The target is a DUF1858 domain-containing protein from Hyphomicrobiales, and the binder is an antibody Fv with a heavy chain (HC) and a light chain (LC).

Target sequence: MGKQTITLETPMDVVMSRHPEVLPVLLALRIHCVGCPLSAFHSVSDAALEHSRDPEEFHASLMSAIAAAGSR

Starting design: VH: QVQLVQSGAEVKKPGSSVKVSCKASGYTFNDYNIEWVRQAPGQGLEWMGIIEPIYGVTDYNQRFKGRVTITADESTSTAYMELSSLRSEDTAVYYCARTNPDLGNSLDLWGQGTLVTVSS VL: DIVMTQTPLSLSVTPGQPASISCRSSQSLLLLGGVNALHWYLQKPGQSPQLLIYEASNRASGVPDRFSGSGSGTDFTLKISRVEAEDVGVYYCMQALHNPVTFGQGTKLEIK

Co-folded model of the target and the binder:
Amino acid sequence: MGKQTITLETPMDVVMSRHPEVLPVLLALRIHCVGCPLSAFHSVSDAALEHSRDPEEFHASLMSAIAAAGSR
Amino acid sequence: QVQLVQSGAEVKKPGSSVKVSCKASGYTFNDYNIEWVRQAPGQGLEWMGIIEPIYGVTDYNQRFKGRVTITADESTSTAYMELSSLRSEDTAVYYCARTNPDLGNSLDLWGQGTLVTVSS
Amino acid sequence: DIVMTQTPLSLSVTPGQPASISCRSSQSLLLLGGVNALHWYLQKPGQSPQLLIYEASNRASGVPDRFSGSGSGTDFTLKISRVEAEDVGVYYCMQALHNPVTFGQGTKLEIK
Repeated sequence: MGKQTITLETPMDVVMSRHPEVLPVLLALRIHCVGCPLSAFHSVSDAALEHSRDPEEFHASLMSAIAAAGSR
Repeated sequence: QVQLVQSGAEVKKPGSSVKVSCKASGYTFNDYNIEWVRQAPGQGLEWMGIIEPIYGVTDYNQRFKGRVTITADESTSTAYMELSSLRSEDTAVYYCARTNPDLGNSLDLWGQGTLVTVSS
Repeated sequence: DIVMTQTPLSLSVTPGQPASISCRSSQSLLLLGGVNALHWYLQKPGQSPQLLIYEASNRASGVPDRFSGSGSGTDFTLKISRVEAEDVGVYYCMQALHNPVTFGQGTKLEIK
């Protein structure tokens, strides 16, 4: 039984708090949300667009890390 | 003696592939990302991509159009960069470098470079 | 892609004299935390690049204090207060704000 834990509309502070395994991904993709007080106001989609990335591809990268951490 | 040691020089024909290794020692491999940068003779530096070694997450310079693949083997503390469909323009020195998040995601440690020559 | 432009591309300096290298980015490199995602590297002849300055103004470990960096946003400067023979090589600025990471064209420093 899997569940969808994040969407394009999920705030980045929620993503990082629920799924700390995404932090290395954010560093590799150079998505600068770590330690930023404004991350509560930026969705997954917002973060992708602010860094000139396709939102669907960014979301998929996050989901890949979440899935990989679950199997570790 | 914190270091990145790369595999030796290679001579390749157009259309083939090359895989360069980058072995880390003296530090905890999983704590740092590895980036790949190349330098054509007499030219500047060109970023190729990055890998996060724990989960294998990568990002690539789209200029290479899917010809580059970066991997990591945690058990041997080694990163690899494979460049396929080689062209003469791919003749360059290829560097691996460590991304240091405590130093602003700068490249604070570089391998010695690997010369890849692509010629008929 | 963020374009990084260095000036000058070549610099010939009398030993003991200062040098200044400019780096300009096509977008602001200033992060919300107040730091700039801009780094400087020196590539000495026949060597790999080495980190000199990170986040625009912080010297890396072992880098002499005659090297300094300044600037913010889109305009950055690397200064060498008194050039020495060991400073010869090519200087690169690099932005670490967005992938793909991009470098300036390089500034070759020579002793005259």

The site spans helical target residues, including P24, V25, A28, S61 and A65, and loop residues, including R30, H32 and C36. Binder residues are marked HC or LC and numbered sequentially along each chain; unmarked residues belong to the target. Nothing here is measured: all structures and effects on binding are computed predictions. Each trial edits the best design so far, called the template.

## Trial 1: HC 52, LC 32 and LC 99

Problem: HC E52 touches P24, LC L32 touches C36 and L38, and LC N99 hydrogen-bonds to R30 and the A28 backbone. If HC E52M, LC L32I and LC N99W were made, would binding suffer?

Solution: No, it is predicted to hold steady, and the template stays. The binder docks differently, with HC M52 against L23, LC I32 against L29, R53, E57 and F58, and LC W99 against P20, E21 and P24. This says little about any single edit in the original pose.

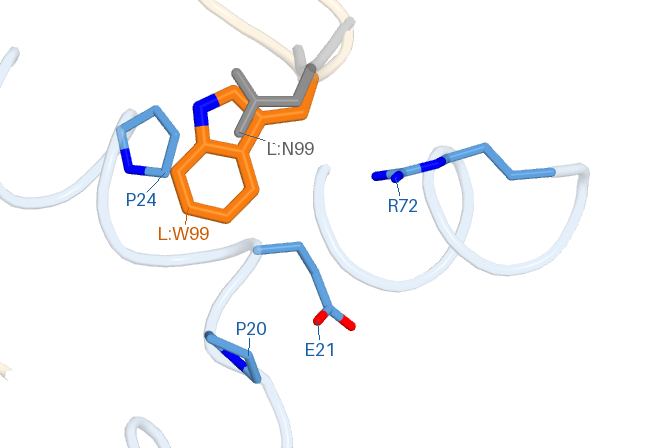
LC N99W near target P20, E21 and P24, with the old binder laid onto the new pose (old side chain gray, new orange, target blue). Throughout, dashed lines are the polar contacts of just the one model drawn; only those that persist from model to model count as bonds in the text.

## Trial 2: LC 32

Problem: LC L32 rests against C36 and L38. Suppose someone swapped in LC L32R. Would that be an upgrade?

Solution: No, the prediction is more of a wash, so the edit is dropped. Arginine meets the same residues, perhaps because its hydrocarbon stem substitutes for leucine.

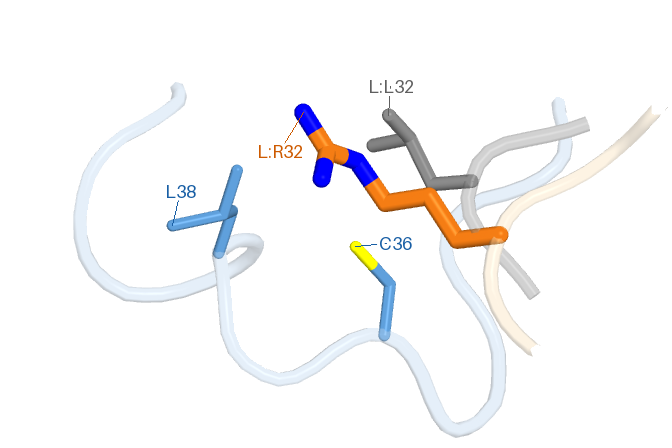
LC L32R beside target C36 and L38.

## Trial 3: HC 50 and LC 96

Problem: HC I50 contacts A28, and LC A96 makes a backbone hydrogen bond to R30. Do HC I50D and LC A96D bring about stronger binding than the template's?

Solution: No, predicted binding weakens greatly. No reliable pose emerges. Burying carboxylates in place of nonpolar groups may be costly, but neither edit can be singled out.

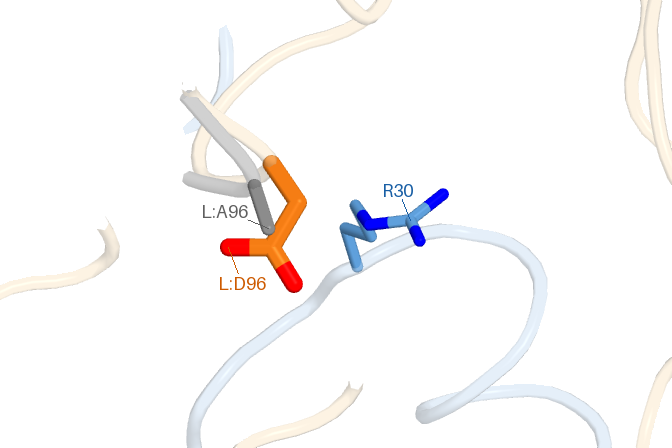
LC A96D near target R30, with the variant laid onto the earlier pose.

## Trial 4: HC 105 and LC 32

Problem: HC N105 only grazes L27, R30 and H32, while LC L32 lies against C36 and L38. Is HC N105E with LC L32Y expected to enhance or reduce affinity?

Solution: The pair is expected to enhance it and enters the template. HC E105 contacts L27 and engages R30 through a backbone hydrogen bond and a salt bridge. LC Y32 covers C36 and P37. Either the closer hold on R30 or the broad aromatic ring could contribute.

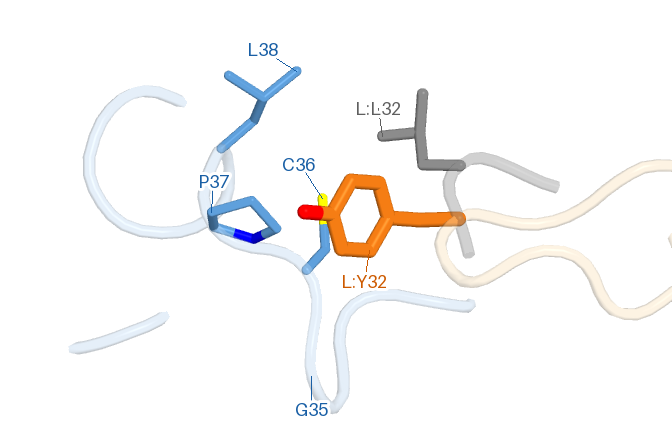
LC L32Y beside target G35, C36, P37 and L38.

## Trial 5: HC 52

Problem: HC E52 touches P24. Does the HC E52M variant bind more tightly or more loosely than the template?

Solution: More tightly, by prediction, and the edit is kept. Methionine reaches across P24, V25 and A28, a nonpolar patch that probably suits it better than a charged group. The gain comes despite losing the salt bridge between HC E105 and R30.

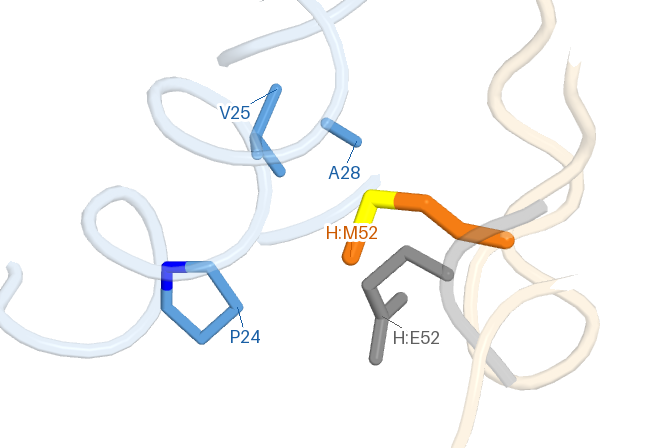
HC E52M beside target P24, V25 and A28.

## Trial 6: LC 97

Problem: LC L97 makes a backbone hydrogen bond to H32. If LC L97T were made, would binding suffer?

Solution: Yes, modelled binding suffers. That bond survives, but HC E105 loses its contacts with L27 and R30, and LC N99 its bond to the A28 backbone. Threonine branches close to the main chain and may disturb the loop and its neighbors.

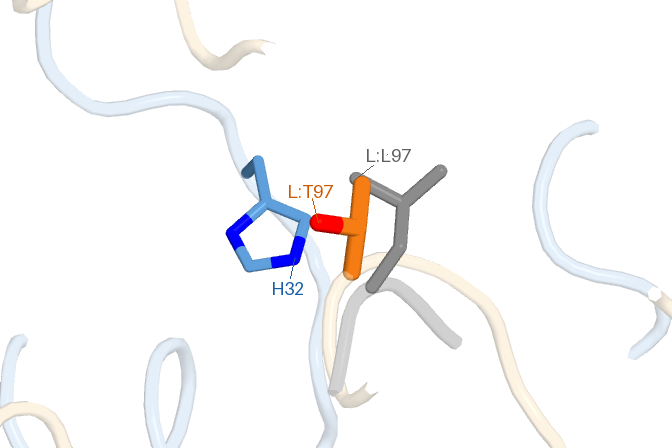
LC L97T beside target H32.

## Trial 7: HC 57

Problem: HC V57 sits against V25 and S61. Suppose someone swapped in HC V57T. Would that be an upgrade?

Solution: No, a predicted downgrade, even though HC E105 regains its salt bridge. Threonine only brushes V25 and L29. It resembles valine in shape, so trading a methyl for a hydroxyl probably costs hydrophobic contact.

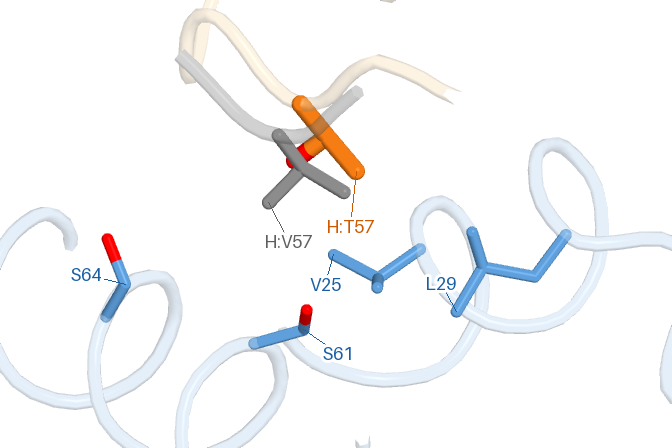
HC V57T near target V25, L29, S61 and S64.

## Trial 8: HC 55 and LC 99

Problem: HC Y55 lies on V25, A65 and A68, while LC N99 bonds to R30 and the A28 backbone. Do HC Y55E and LC N99Q bring about stronger binding?

Solution: No, computed binding weakens sharply. The pose shifts, leaving HC E55 against L23, while LC Q99 holds R30 but not A28. Losing the ring from a nonpolar surface and lengthening the amide could both hurt.

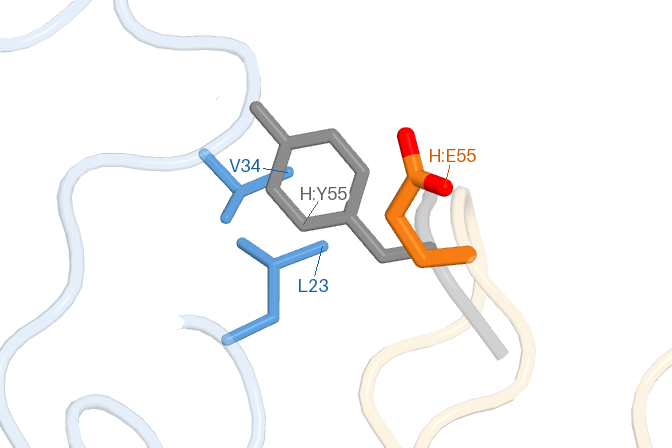
HC Y55E with target L23 and V34, the old binder laid onto the new pose.

## Trial 9: HC 52

Problem: HC M52 spans P24, V25 and A28. Is HC M52G expected to be affinity-enhancing or affinity-reducing?

Solution: It is expected to be reducing. Glycine makes no lasting contact, the pose shifts, and HC Y55 leaves V25. Methionine's bulk seems to help seat this whole loop.

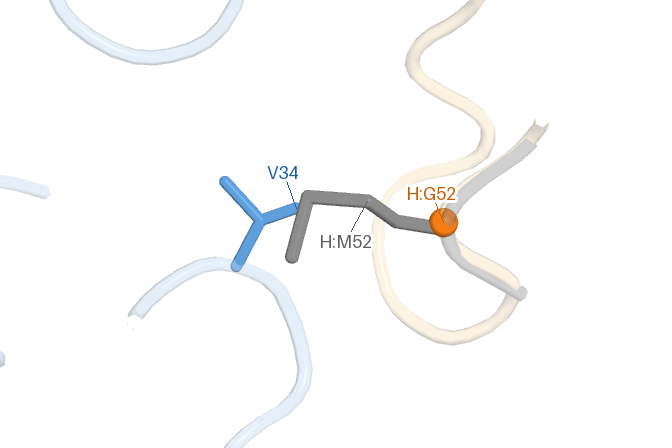
HC M52G with target V34, the old binder laid onto the new pose.

## Trial 10: LC 99

Problem: LC N99 rests against R30, hydrogen-bonding to it and to the A28 backbone. Does the LC N99E variant bind more tightly or more loosely?

Solution: Far more loosely, the prediction says. Glutamate loses those interactions and touches L29 instead, as HC V57 now also does. Unlike an amide, a carboxylate cannot donate a hydrogen bond to a backbone carbonyl, which may matter more than the nearby positive charge.

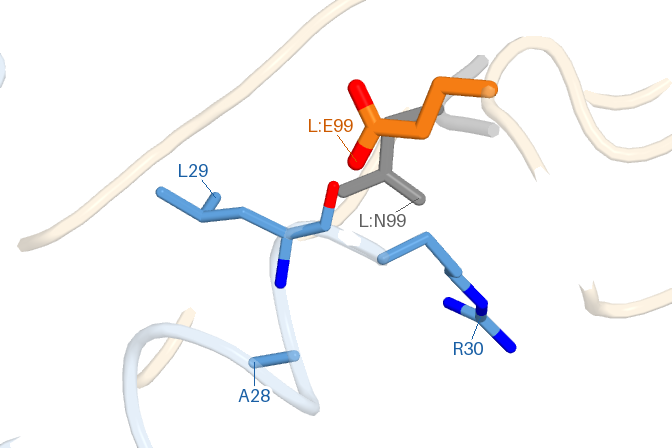
LC N99E beside target A28, L29 and R30.

## Trial 11: HC 105 and LC 96

Problem: HC E105 touches L27, and both it and LC A96 make backbone hydrogen bonds to R30. If HC E105D and LC A96V were made, would binding suffer?

Solution: Yes, it is predicted to suffer. HC D105 scarcely reaches L27 or R30, and LC V96 presses on R30 without the hydrogen bond. The shorter acid, the bulkier valine or both may be responsible.

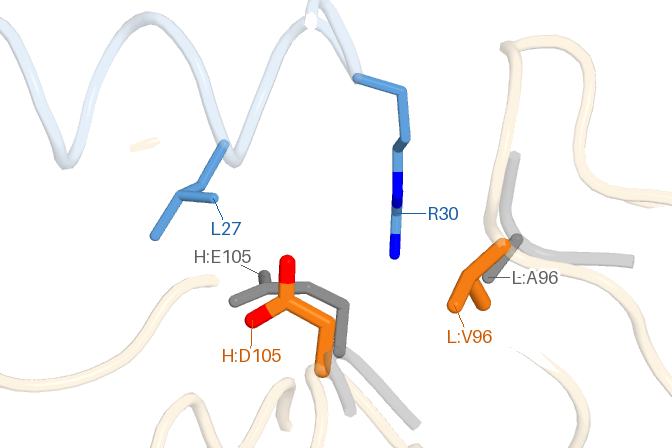
HC E105D and LC A96V near target L27 and R30.

## Trial 12: HC 57

Problem: HC V57 contacts V25 and S61. Suppose someone swapped in HC V57N. Would that be an upgrade?

Solution: No, a large predicted downgrade. Asparagine bonds to the S61 backbone, HC Y55 gains A69, and the HC E105 salt bridge returns, but neither HC N57 nor HC Y55 holds V25. As with threonine, polar gains apparently cannot repay lost nonpolar contact.

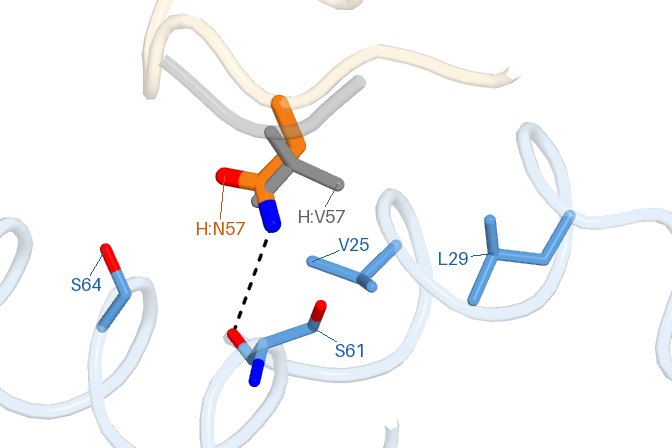
HC V57N near target V25, L29, S61 and S64.

## Trial 13: LC 96 and LC 99

Problem: LC A96 and LC N99 both hydrogen-bond to R30, the latter also to the A28 backbone. Do LC A96V and LC N99G bring about stronger binding?

Solution: No, modelled binding is much weaker. LC V96 leans on R30, but LC G99 hardly meets it and LC V101 loses it. HC E105 trades its backbone bond for a salt bridge. The disrupted network around R30 is a likely cause, though neither edit is isolated.

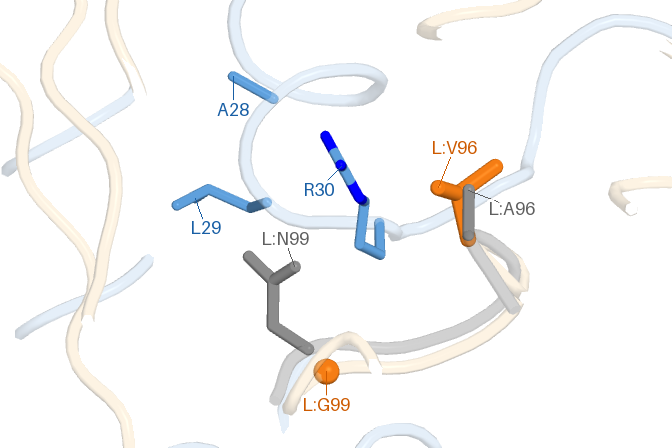
LC N99G and LC A96V near target A28, L29 and R30.

## Trial 14: LC 98

Problem: LC H98 makes only glancing contact with R30 and H51. Is LC H98Q expected to enhance or reduce affinity?

Solution: It is expected to enhance it, and it joins the template. Glutamine merely skims R30, so the contacts do not explain the gain.

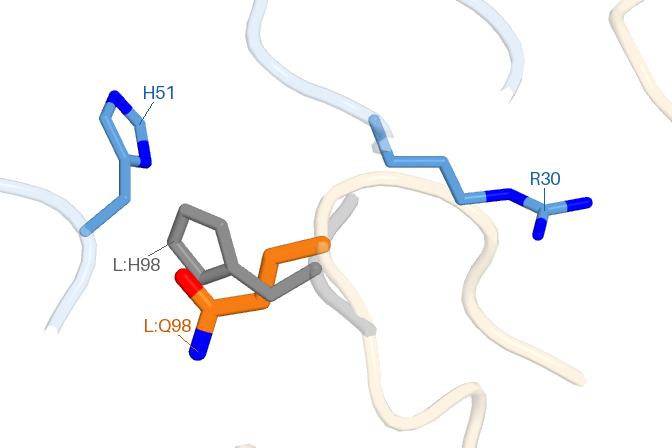
LC H98Q near target R30 and H51.

## Trial 15: HC 50, HC 100 and LC 97

Problem: HC I50 touches A28, HC N100 has no persistent target contact, and LC L97 makes a backbone bond to H32. With HC I50L, HC N100S and LC L97D, is binding tighter or looser?

Solution: Tighter, by prediction, and all three edits are kept. HC L50 and LC D97 preserve the earlier contacts, and HC S100 still has no steady partner. LC A96 gains a backbone bond to H32, while HC Y55 loses contact with S64. The new bond may help, but no single edit earns the credit.

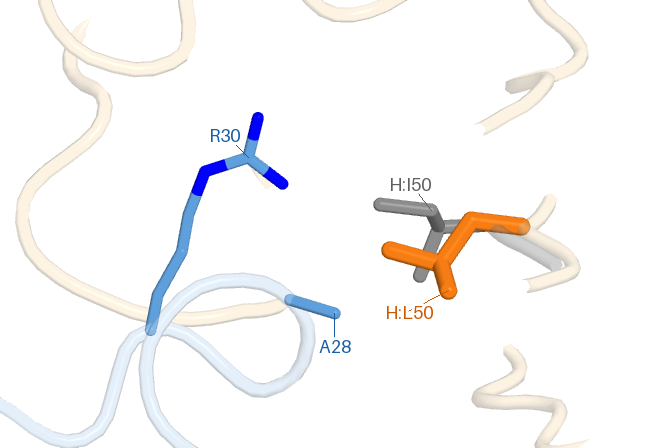
HC I50L beside target A28 and R30.

## What the target wants

The best design comes from trial 15 and carries HC I50L, E52M, N100S and N105E, with LC L32Y, L97D and H98Q. It is predicted to bind far better than the start, with a confidently modelled interface.

Final design: VH: QVQLVQSGAEVKKPGSSVKVSCKASGYTFNDYNIEWVRQAPGQGLEWMGLIMPIYGVTDYNQRFKGRVTITADESTSTAYMELSSLRSEDTAVYYCARTSPDLGESLDLWGQGTLVTVSS VL: DIVMTQTPLSLSVTPGQPASISCRSSQSLLLYGGVNALHWYLQKPGQSPQLLIYEASNRASGVPDRFSGSGSGTDFTLKISRVEAEDVGVYYCMQADQNPVTFGQGTKLEIK

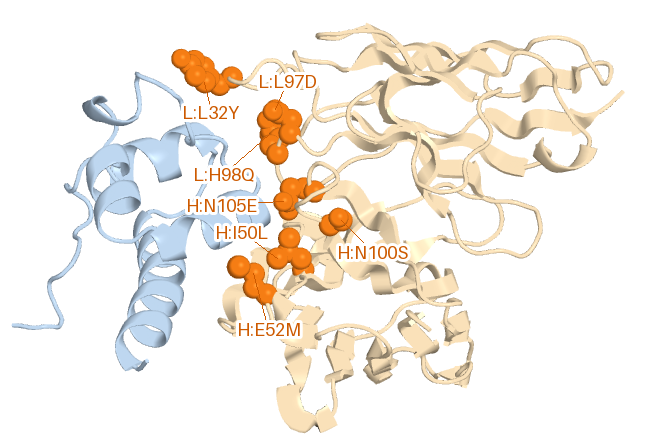
The final complex, with the target pale blue, the binder pale orange and side chains that differ from the start as orange spheres.

On the target's helices, the predictions favor hydrophobic cover: methionine at HC 52 over P24, V25 and A28, valine at HC 57, and probably tyrosine at HC 55 and an aliphatic residue at HC 50.

Around R30, they favor asparagine at LC 99, whose short amide also bonds to the target backbone. Glutamate at HC 105 and alanine at LC 96 appear suitable, though only combined edits test them. Salt bridges join HC E35 to R30, HC D59 to R53 and HC K65 to E57, but no trial edits these positions. Farther along the target loop, LC A96 and LC D97 hold H32 through backbone bonds, and LC Y32 covers G35 to P37. Glutamine is favored at LC 98 for unclear reasons.

The predictions argue against threonine or asparagine at HC 57, glycine at HC 52, threonine at LC 97 and glutamate at LC 99. They give no support to adding an acid simply because R30 is nearby.